The target is bacterial N-acylneuraminate cytidylyltransferase: MADEAEGTVLALIPARGGSKGVPGKNVREVAGKPLIAWTIEAARQATCIDRIVVSSDDAVILDVARAWGAETPFVRPAELARDETPGTDVVLHALQQLPGVAWVVLLQPTSPLRTAQDIDAAYALCQEKDAPACVSVTEVATPPWWMFRLSDEGRLRSFLPESERPQRRQEAPPLYALNGAVYVARADWLRRTRSFLTDETLAYVMPAERSIDIDTPLDLTTAACLLRERLPHGGA

The starting binder is a nanobody, numbered sequentially along its chain: QLQLVESGGGLVQAGGSMRLSCAASGTVSARNMGWHRQAPGKQRELVAKINKYMTIYDDSVKGRFTISRDNTKNTVYLQMNSLKVEDTAVYYCAARSSDEFTPPYWGQGTQVTVSS

Predicted structure:
Amino acid sequence: MADEAEGTVLALIPARGGSKGVPGKNVREVAGKPLIAWTIEAARQATCIDRIVVSSDDAVILDVARAWGAETPFVRPAELARDETPGTDVVLHALQQLPGVAWVVLLQPTSPLRTAQDIDAAYALCQEKDAPACVSVTEVATPPWWMFRLSDEGRLRSFLPESERPQRRQEAPPLYALNGAVYVARADWLRRTRSFLTDETLAYVMPAERSIDIDTPLDLTTAACLLRERLPHGGA
Amino acid sequence: QLQLVESGGGLVQAGGSMRLSCAASGTVSARNMGWHRQAPGKQRELVAKINKYMTIYDDSVKGRFTISRDNTKNTVYLQMNSLKVEDTAVYYCAARSSDEFTPPYWGQGTQVTVSS
């Protein structure tokens, strides 16, 4: 009765089978567990999460998710598993399949260092500030005025107008980039806006060491090292 | 505006059983109810939690402890079987409010002592 009326806080873990940078990435072992298992376990430990669902088109990923304690109540349609599919379309599909969701927390498996405390903190910011969304960010190490394109001939081409560049790097204002680790949104709001990123969206700042996003084999190595430093021993 | 009251603790011999209860009361309903414990000199750790979709146990208690919830009484129970001396701790009920900020509410704790 009461828990039906208040709605569900859903952890949604999107994990398609077709990975370009690291084949089989979402189920590849990292520090003794499949990559996706780190995110499932963080969601299981988070106190704000009521339900954990993995969205995947891949039967192997779905099997692994179930083994680690996530629900797989649907198979993601193939048209939503393409490289160009917007991440919000994956979330909106899940919301269509799952009635009674009040809040969705999108958790990418490629952020294995994001913790249960990060999930709870981002959710809490939304409640404390009466905001419809919160996304995790990290402070950038290289301000964008020190980023360049390269021409075909290997020459530097400015990314931002040179006239706006601070004289020294330390004079640049602090800037933050999405780290992909946590996206929180009220479900009714997300259905209307179809975006996590609006003027109403709060930022949850995370340190660089919890902000690693797995795209390359080097990222896997780095994440594995940092994850092992957390484990006291018997993680195997 | 949520209050949690634990009961059922006490002294028990190793190998024995004990049942803890936690009743939630207040102007709002409780969700994600569970049990944590804190042994002397250690940090508070999750023992078990339960909601409509999932039941979670710490690895150290799987197969020995069972959490259950009676929603009509707004009460969560922890059945503890095959108790070990290492289970000695203060056990705290935890829950979140359906209507308020995310910080969990805690009971005052109940002592469980397992003698050899």

All structures and binding effects here are predicted by computation, not measured in a laboratory.

## Round 1

Does a binder with asparagine 32 to glutamine and phenylalanine 101 to aspartate bind better or worse than the starting design?

Worse; predicted binding drops. In the starting binder, Asn32 in the CDR1 loop hydrogen-bonds to the target's Asp50 and Thr47 backbone, while Phe101 in CDR3 rests against the target's Gln127 and Glu128. The variant cannot be placed reliably, so its contacts are unknown. Glutamine may be too long for those bonds, or aspartate may repel Glu128. The starting design remains the current lead.

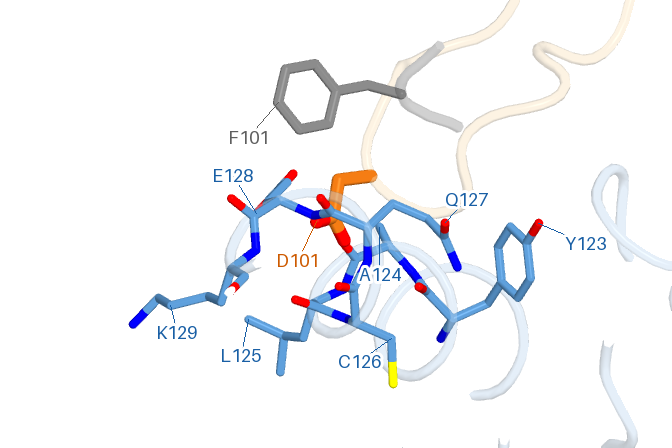
Phenylalanine 101 to aspartate is overlaid on the earlier pose, with the old side chain gray, the new one orange and target residues, including Gln127 and Glu128, blue. Throughout, dashed lines are the polar contacts of just the one model drawn; only those that persist from model to model count as bonds in the text.

## Round 2

Could lysine 49 to histidine and aspartate 99 to glycine give the binder a tighter hold?

No, the modelled hold is looser. The binder's Lys49 in CDR2 hydrogen-bonds to the backbone of target Arg44 and Ala46, whereas its Asp99 in CDR3 only grazes target Glu6. No dependable arrangement emerges for the variant. Histidine probably cannot reach the same carbonyl oxygens, though glycine could also loosen CDR3.

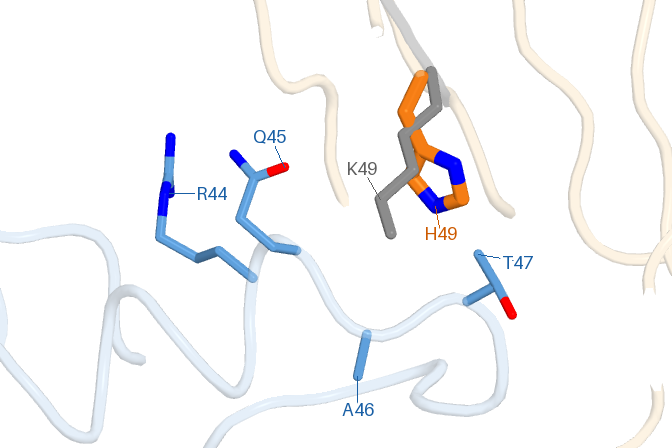
Lysine 49 to histidine is overlaid on the earlier pose beside target Arg44 and Ala46.

## Round 3

What happens to binding with arginine 96 to tryptophan and phenylalanine 101 to histidine?

Binding is predicted to decrease. The binder's Arg96 in CDR3 hydrogen-bonds to both the side chain and backbone of target Thr47, and lies against Thr47 and Cys48. The variant's position is uncertain. Tryptophan lacks arginine's charge and spread of hydrogen-bond donors, a plausible cause, but replacing Phe101 may contribute.

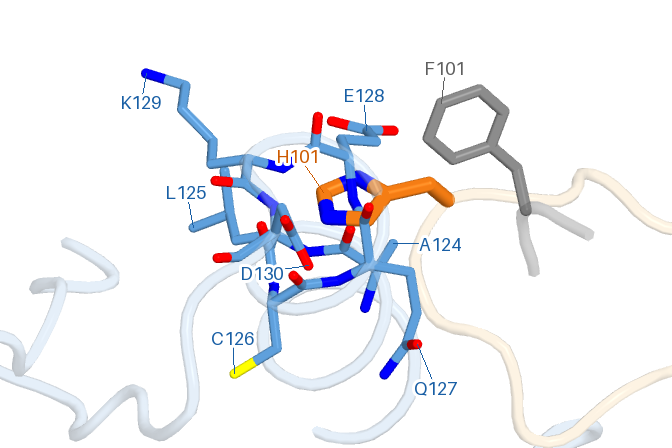
Phenylalanine 101 to histidine is overlaid on the earlier pose near target Gln127 and Glu128.

## Round 4

Do asparagine 51 to threonine and threonine 102 to serine weaken binding?

No, predicted binding looks unaffected. At binder position 51 in CDR2, threonine does what asparagine does, touching target Asp50 and hydrogen-bonding to its backbone. Neither residue at position 102 in CDR3 makes a lasting contact. The binder's Met54 gains contact with target Ile49, without evident benefit, and the starting design stays the current lead.

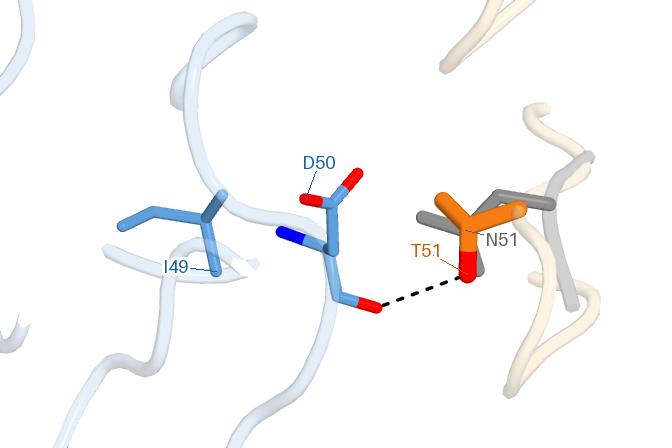
Asparagine 51 to threonine appears beside target Ile49 and Asp50.

## Round 5

With serine 29 to asparagine and tyrosine 53 to isoleucine, is binding better or worse than in the current lead?

Worse; computed binding falls. The binder's Ser29 in CDR1 has no stable target contact, but its Tyr53 in CDR2 hydrogen-bonds to target Thr8 and leans on Asp50 and Arg51. The variant has no trustworthy placement. Losing tyrosine's ring and hydroxyl seems the likelier cause, although the two changes are not tested separately.

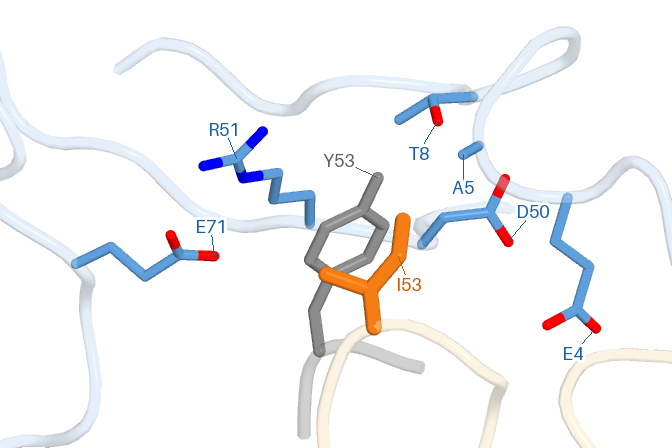
Tyrosine 53 to isoleucine appears near target Thr8, Asp50 and Arg51.

## Round 6

Could serine 29 to tyrosine and phenylalanine 101 to serine tighten the binder's hold?

Yes, the predicted hold is tighter. The binder's Ser101 hydrogen-bonds to target Gln127, replacing phenylalanine's packing against Gln127 and Glu128. A small hydroxyl may suit this polar patch better than a hydrophobic ring. Binder position 29 makes no steady contact before or after, though an indirect contribution is possible. Both changes carry forward into the current lead.

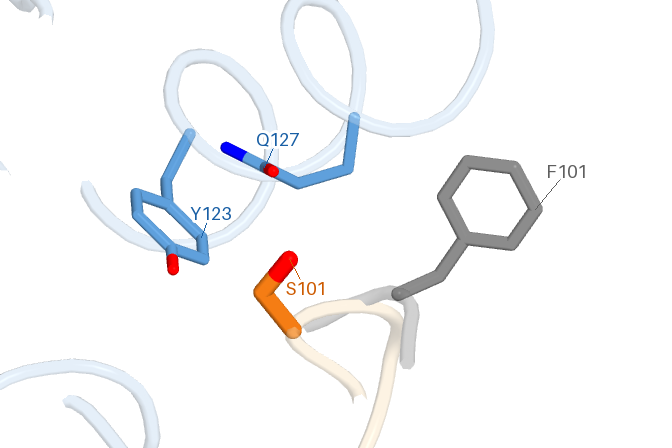
Phenylalanine 101 to serine appears near target Tyr123 and Gln127, with the old binder overlaid on the new pose.

## Round 7

Suppose the binder takes tyrosine 29 to serine and arginine 96 to tyrosine. What happens to binding?

Predicted binding decreases sharply. In the current lead, Arg96 engages target Thr47 and Cys48 and also forms a salt bridge with target Asp120. The variant finds no convincing position. Tyrosine cannot supply that positive charge, which may explain much of the loss, though reverting position 29 could matter too.

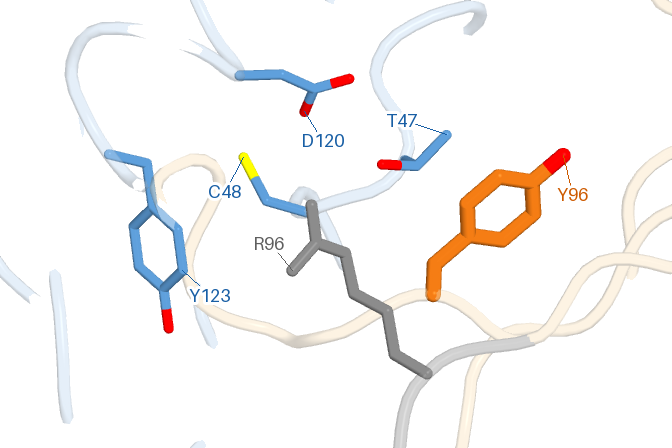
Arginine 96 to tyrosine is overlaid on the earlier pose near target Thr47, Cys48 and Asp120.

## Round 8

Do tyrosine 53 to arginine and arginine 96 to lysine weaken binding?

Yes, modelled binding is far weaker, and the new contacts cannot be established. The current lead's Tyr53 lies against target Arg51, so arginine there would bring like charges together. Lysine at binder position 96 keeps the charge but may not reproduce arginine's hydrogen bonds to target Thr47. Either change, or both, could be responsible.

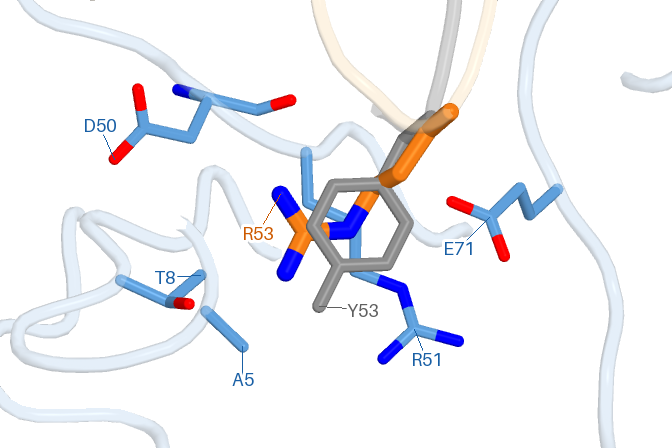
Tyrosine 53 to arginine is overlaid on the earlier pose near target Asp50 and Arg51.

## Round 9

Does a variant with tyrosine 29 to valine and arginine 96 to glutamate bind better or worse?

Much worse; predicted binding drops steeply, leaving no reliable bound arrangement. The binder's Tyr29 has no steady contact to lose. Glutamate at position 96, however, cannot donate arginine's hydrogen bonds to target Thr47 and would put a negative charge near target Asp120. The charge reversal is the stronger suspect.

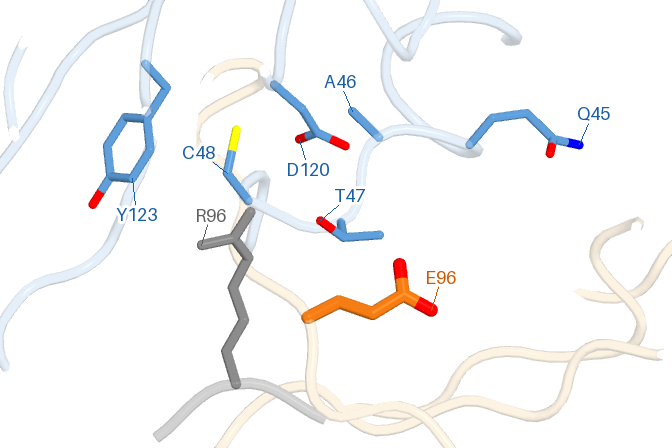
Arginine 96 to glutamate is overlaid on the earlier pose near target Thr47 and Asp120.

## Round 10

Could glutamate 100 to proline give the binder a firmer grip?

No, the computed grip stays similar. The binder's Glu100 in CDR3 has no persistent contact, whereas Pro100 nestles against target Gly7 and Trp103 and hydrogen-bonds through its backbone to target Tyr123. The binder's Arg31 also gains a hydrogen bond to the backbone of target Glu6. These added contacts do not explain the flat result, and the current lead is unchanged.

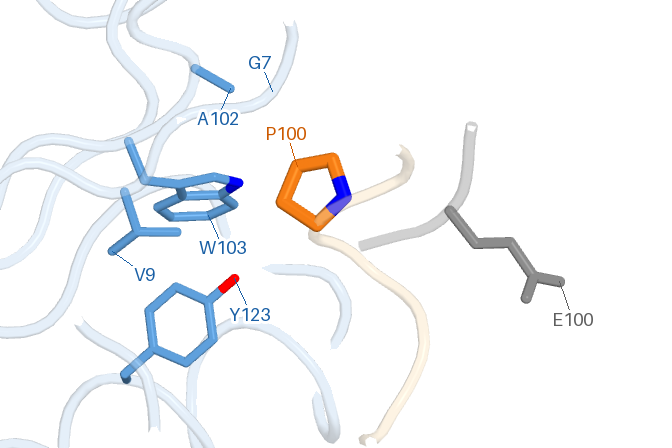
Glutamate 100 to proline appears near target Gly7, Trp103 and Tyr123, with the old binder overlaid on the new pose.

## Round 11

How does binding respond to lysine 49 to threonine and isoleucine 56 to aspartate?

It is predicted to decrease greatly. Both CDR2 residues meet target Arg44: Lys49 bonds to its backbone and that of Ala46, while Ile56 sits against it. Where the variant would sit is unclear. Threonine is probably too short for lysine's bonds, and aspartate, although it might attract arginine, offers little packing surface.

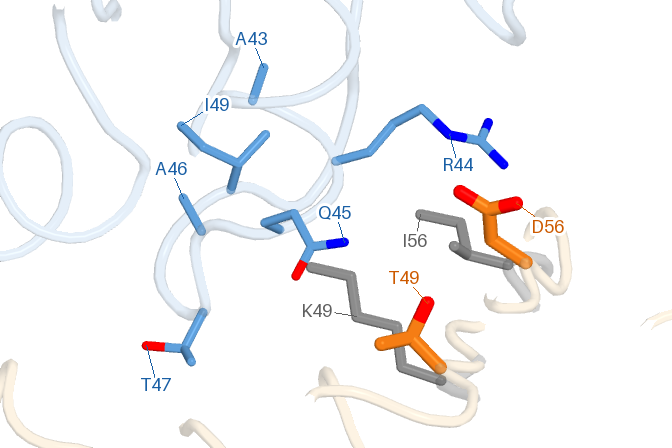
Lysine 49 to threonine and isoleucine 56 to aspartate are overlaid on the earlier pose near target Arg44 and Ala46.

## Round 12

Does serine 101 to aspartate weaken binding?

Yes, it is expected to. The binder's Ser101 hydrogen-bonds to target Gln127, but Asp101 holds no steady contact. The binder's framework residue Leu46 also loses touch with target Gln45. This single change shows that the predictions prefer serine to aspartate here, perhaps because a carboxylate is costly to remove from water and sits poorly near target Glu128.

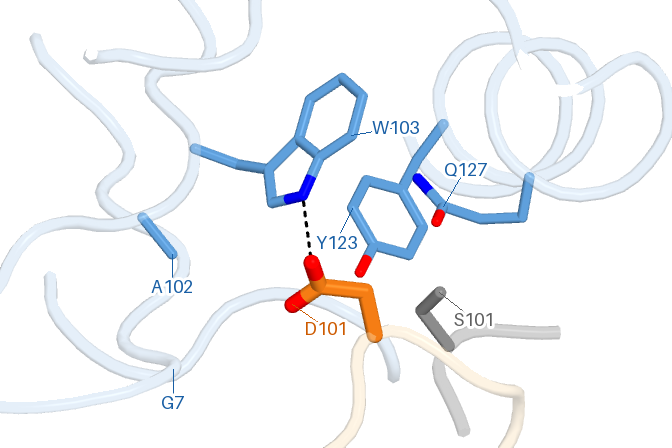
Serine 101 to aspartate appears near target Tyr123 and Gln127.

## Round 13

Is binding better or worse with asparagine 51 to threonine and glutamate 100 to proline together?

Better; predicted binding improves. The current lead's Asn51 only hydrogen-bonds to the backbone of target Asp50; Thr51 keeps that bond and adds packing. The binder's Arg31 and Met54 gain packing against target Asp50 and Ile49, respectively, while its Pro100 merely brushes target Trp103, Tyr123 and Gln127.

Proline alone is neutral in round 10, so threonine appears to help in this setting, perhaps by seating CDR2 more snugly. Yet the threonine variant in round 4 is also neutral, suggesting that the benefit depends on the rest of the binder. Both changes join the current lead.

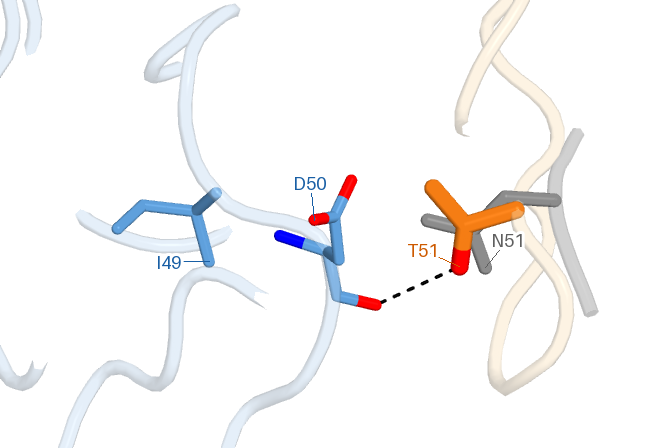
Asparagine 51 to threonine is shown with target Ile49 and Asp50.

## Round 14

Could threonine 51 to lysine and methionine 54 to histidine strengthen the hold?

No, the modelled hold is far looser, with no well-defined placement. In the current lead's CDR2, Thr51 fits against target Asp50, and Met54 lies across target Ile49, Asp50 and Ile52. Lysine may be too long despite its complementary charge, and polar, rigid histidine may fit the isoleucines less well than flexible methionine.

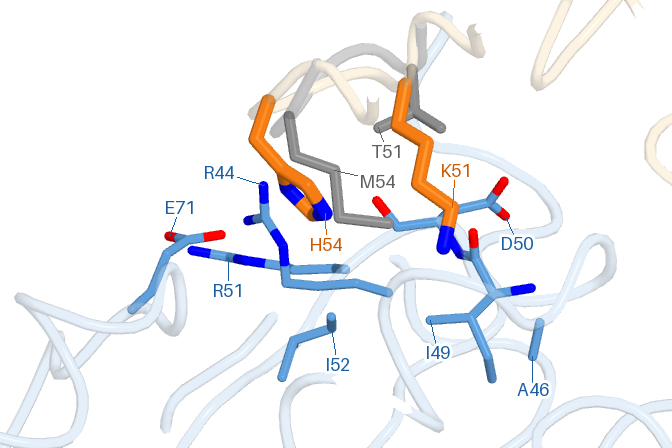
Threonine 51 to lysine and methionine 54 to histidine are overlaid on the earlier pose near target Ile49, Asp50 and Ile52.

## Round 15

What do arginine 31 to tyrosine and threonine 51 to methionine do to binding?

Computed binding decreases by a wide margin. The binder's Arg31 in CDR1 forms a salt bridge with target Asp50, presses against it and hydrogen-bonds to the backbone of target Cys48. The variant's contacts are uncertain. Tyrosine removes the charge and methionine may crowd the space Thr51 occupies, so both could disturb the fit around Asp50.

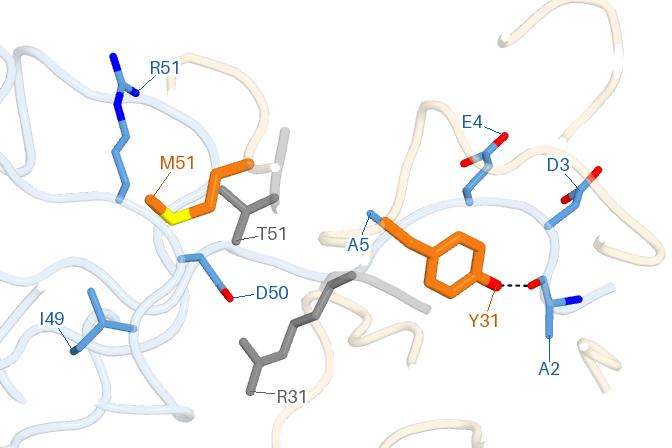
Arginine 31 to tyrosine and threonine 51 to methionine appear near target Ile49, Asp50 and Arg51.

## Round 16

Do tyrosine 53 to glutamine and methionine 54 to tyrosine weaken binding?

Yes, the predicted loss is large, and the variant settles into no clear position. Glutamine lacks the flat ring that the binder's Tyr53 lays against target Arg51. Tyrosine at position 54 may be too bulky to follow methionine along target Ile49 and Ile52. Their separate effects are unknown.

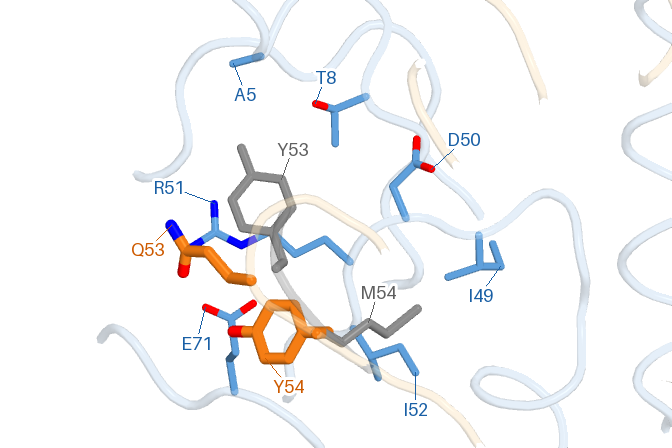
Tyrosine 53 to glutamine and methionine 54 to tyrosine are overlaid on the earlier pose near target Ile49, Arg51 and Ile52.

## Round 17

Does the variant with isoleucine 56 to tyrosine bind the target better or worse than the current lead?

Much better; predicted binding improves greatly. The binder's Ile56 contacts only target Arg44, whereas Tyr56 covers both Arg44 and Gln45 at the end of a helix. Nearby binder residues also engage Arg44: Lys49 regains a hydrogen bond to its backbone, Met54 packs against it, and the Thr55 backbone hydrogen-bonds to it. The broad ring probably suits these long target side chains and steadies CDR2. This variant becomes the current lead.

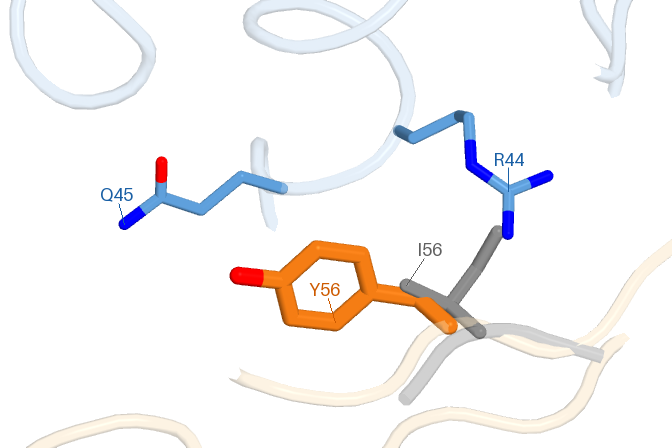
Isoleucine 56 to tyrosine appears beside target Arg44 and Gln45.

## What this target wants

The best design overall comes from round 17 and is predicted to bind far better than the start, with a confidently modelled interface. It carries serine 29 to tyrosine, asparagine 51 to threonine, isoleucine 56 to tyrosine, glutamate 100 to proline and phenylalanine 101 to serine.

Its sequence is: QLQLVESGGGLVQAGGSMRLSCAASGTVYARNMGWHRQAPGKQRELVAKITKYMTYYDDSVKGRFTISRDNTKNTVYLQMNSLKVEDTAVYYCAARSSDPSTPPYWGQGTQVTVSS

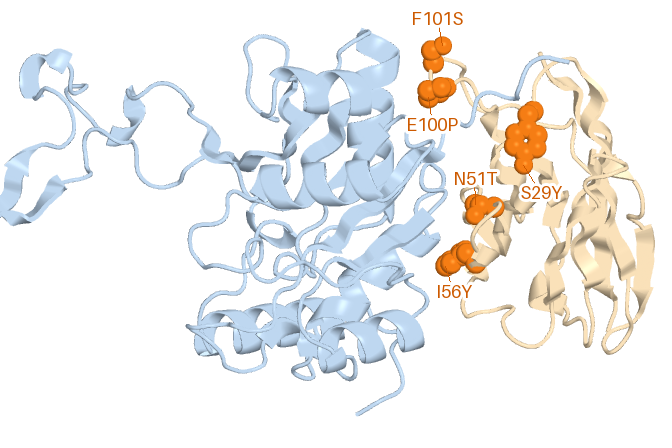
The whole complex shows the target in pale blue and the binder in pale orange, with side chains that differ from the start as orange spheres.

The predictions favor a binder that grips the target from Arg44 to Ile52, often by its backbone. Long, positive hydrogen-bond donors suit binder positions 31, 49 and 96: Arg31 pairs with target Asp50, Lys49 reaches the backbone of target Arg44, Ala46 and Ile49, and Arg96 holds target Thr47. The binder's compact, polar Asn32 and Thr51 complete the fit around Asp50.

For packing, the predictions favor tyrosine at binder position 56, the clearest single gain, alongside flexible, hydrophobic Met54 and aromatic Tyr53. In CDR3, they favor small, neutral Ser101 and accommodate Pro100, which rests against target Trp103.

They argue against aspartate at binder position 101 and, on the less direct evidence of paired changes, against long side chains at 51, aspartate at 56, and replacing Arg31, Asn32, Lys49, Tyr53, Met54 or Arg96.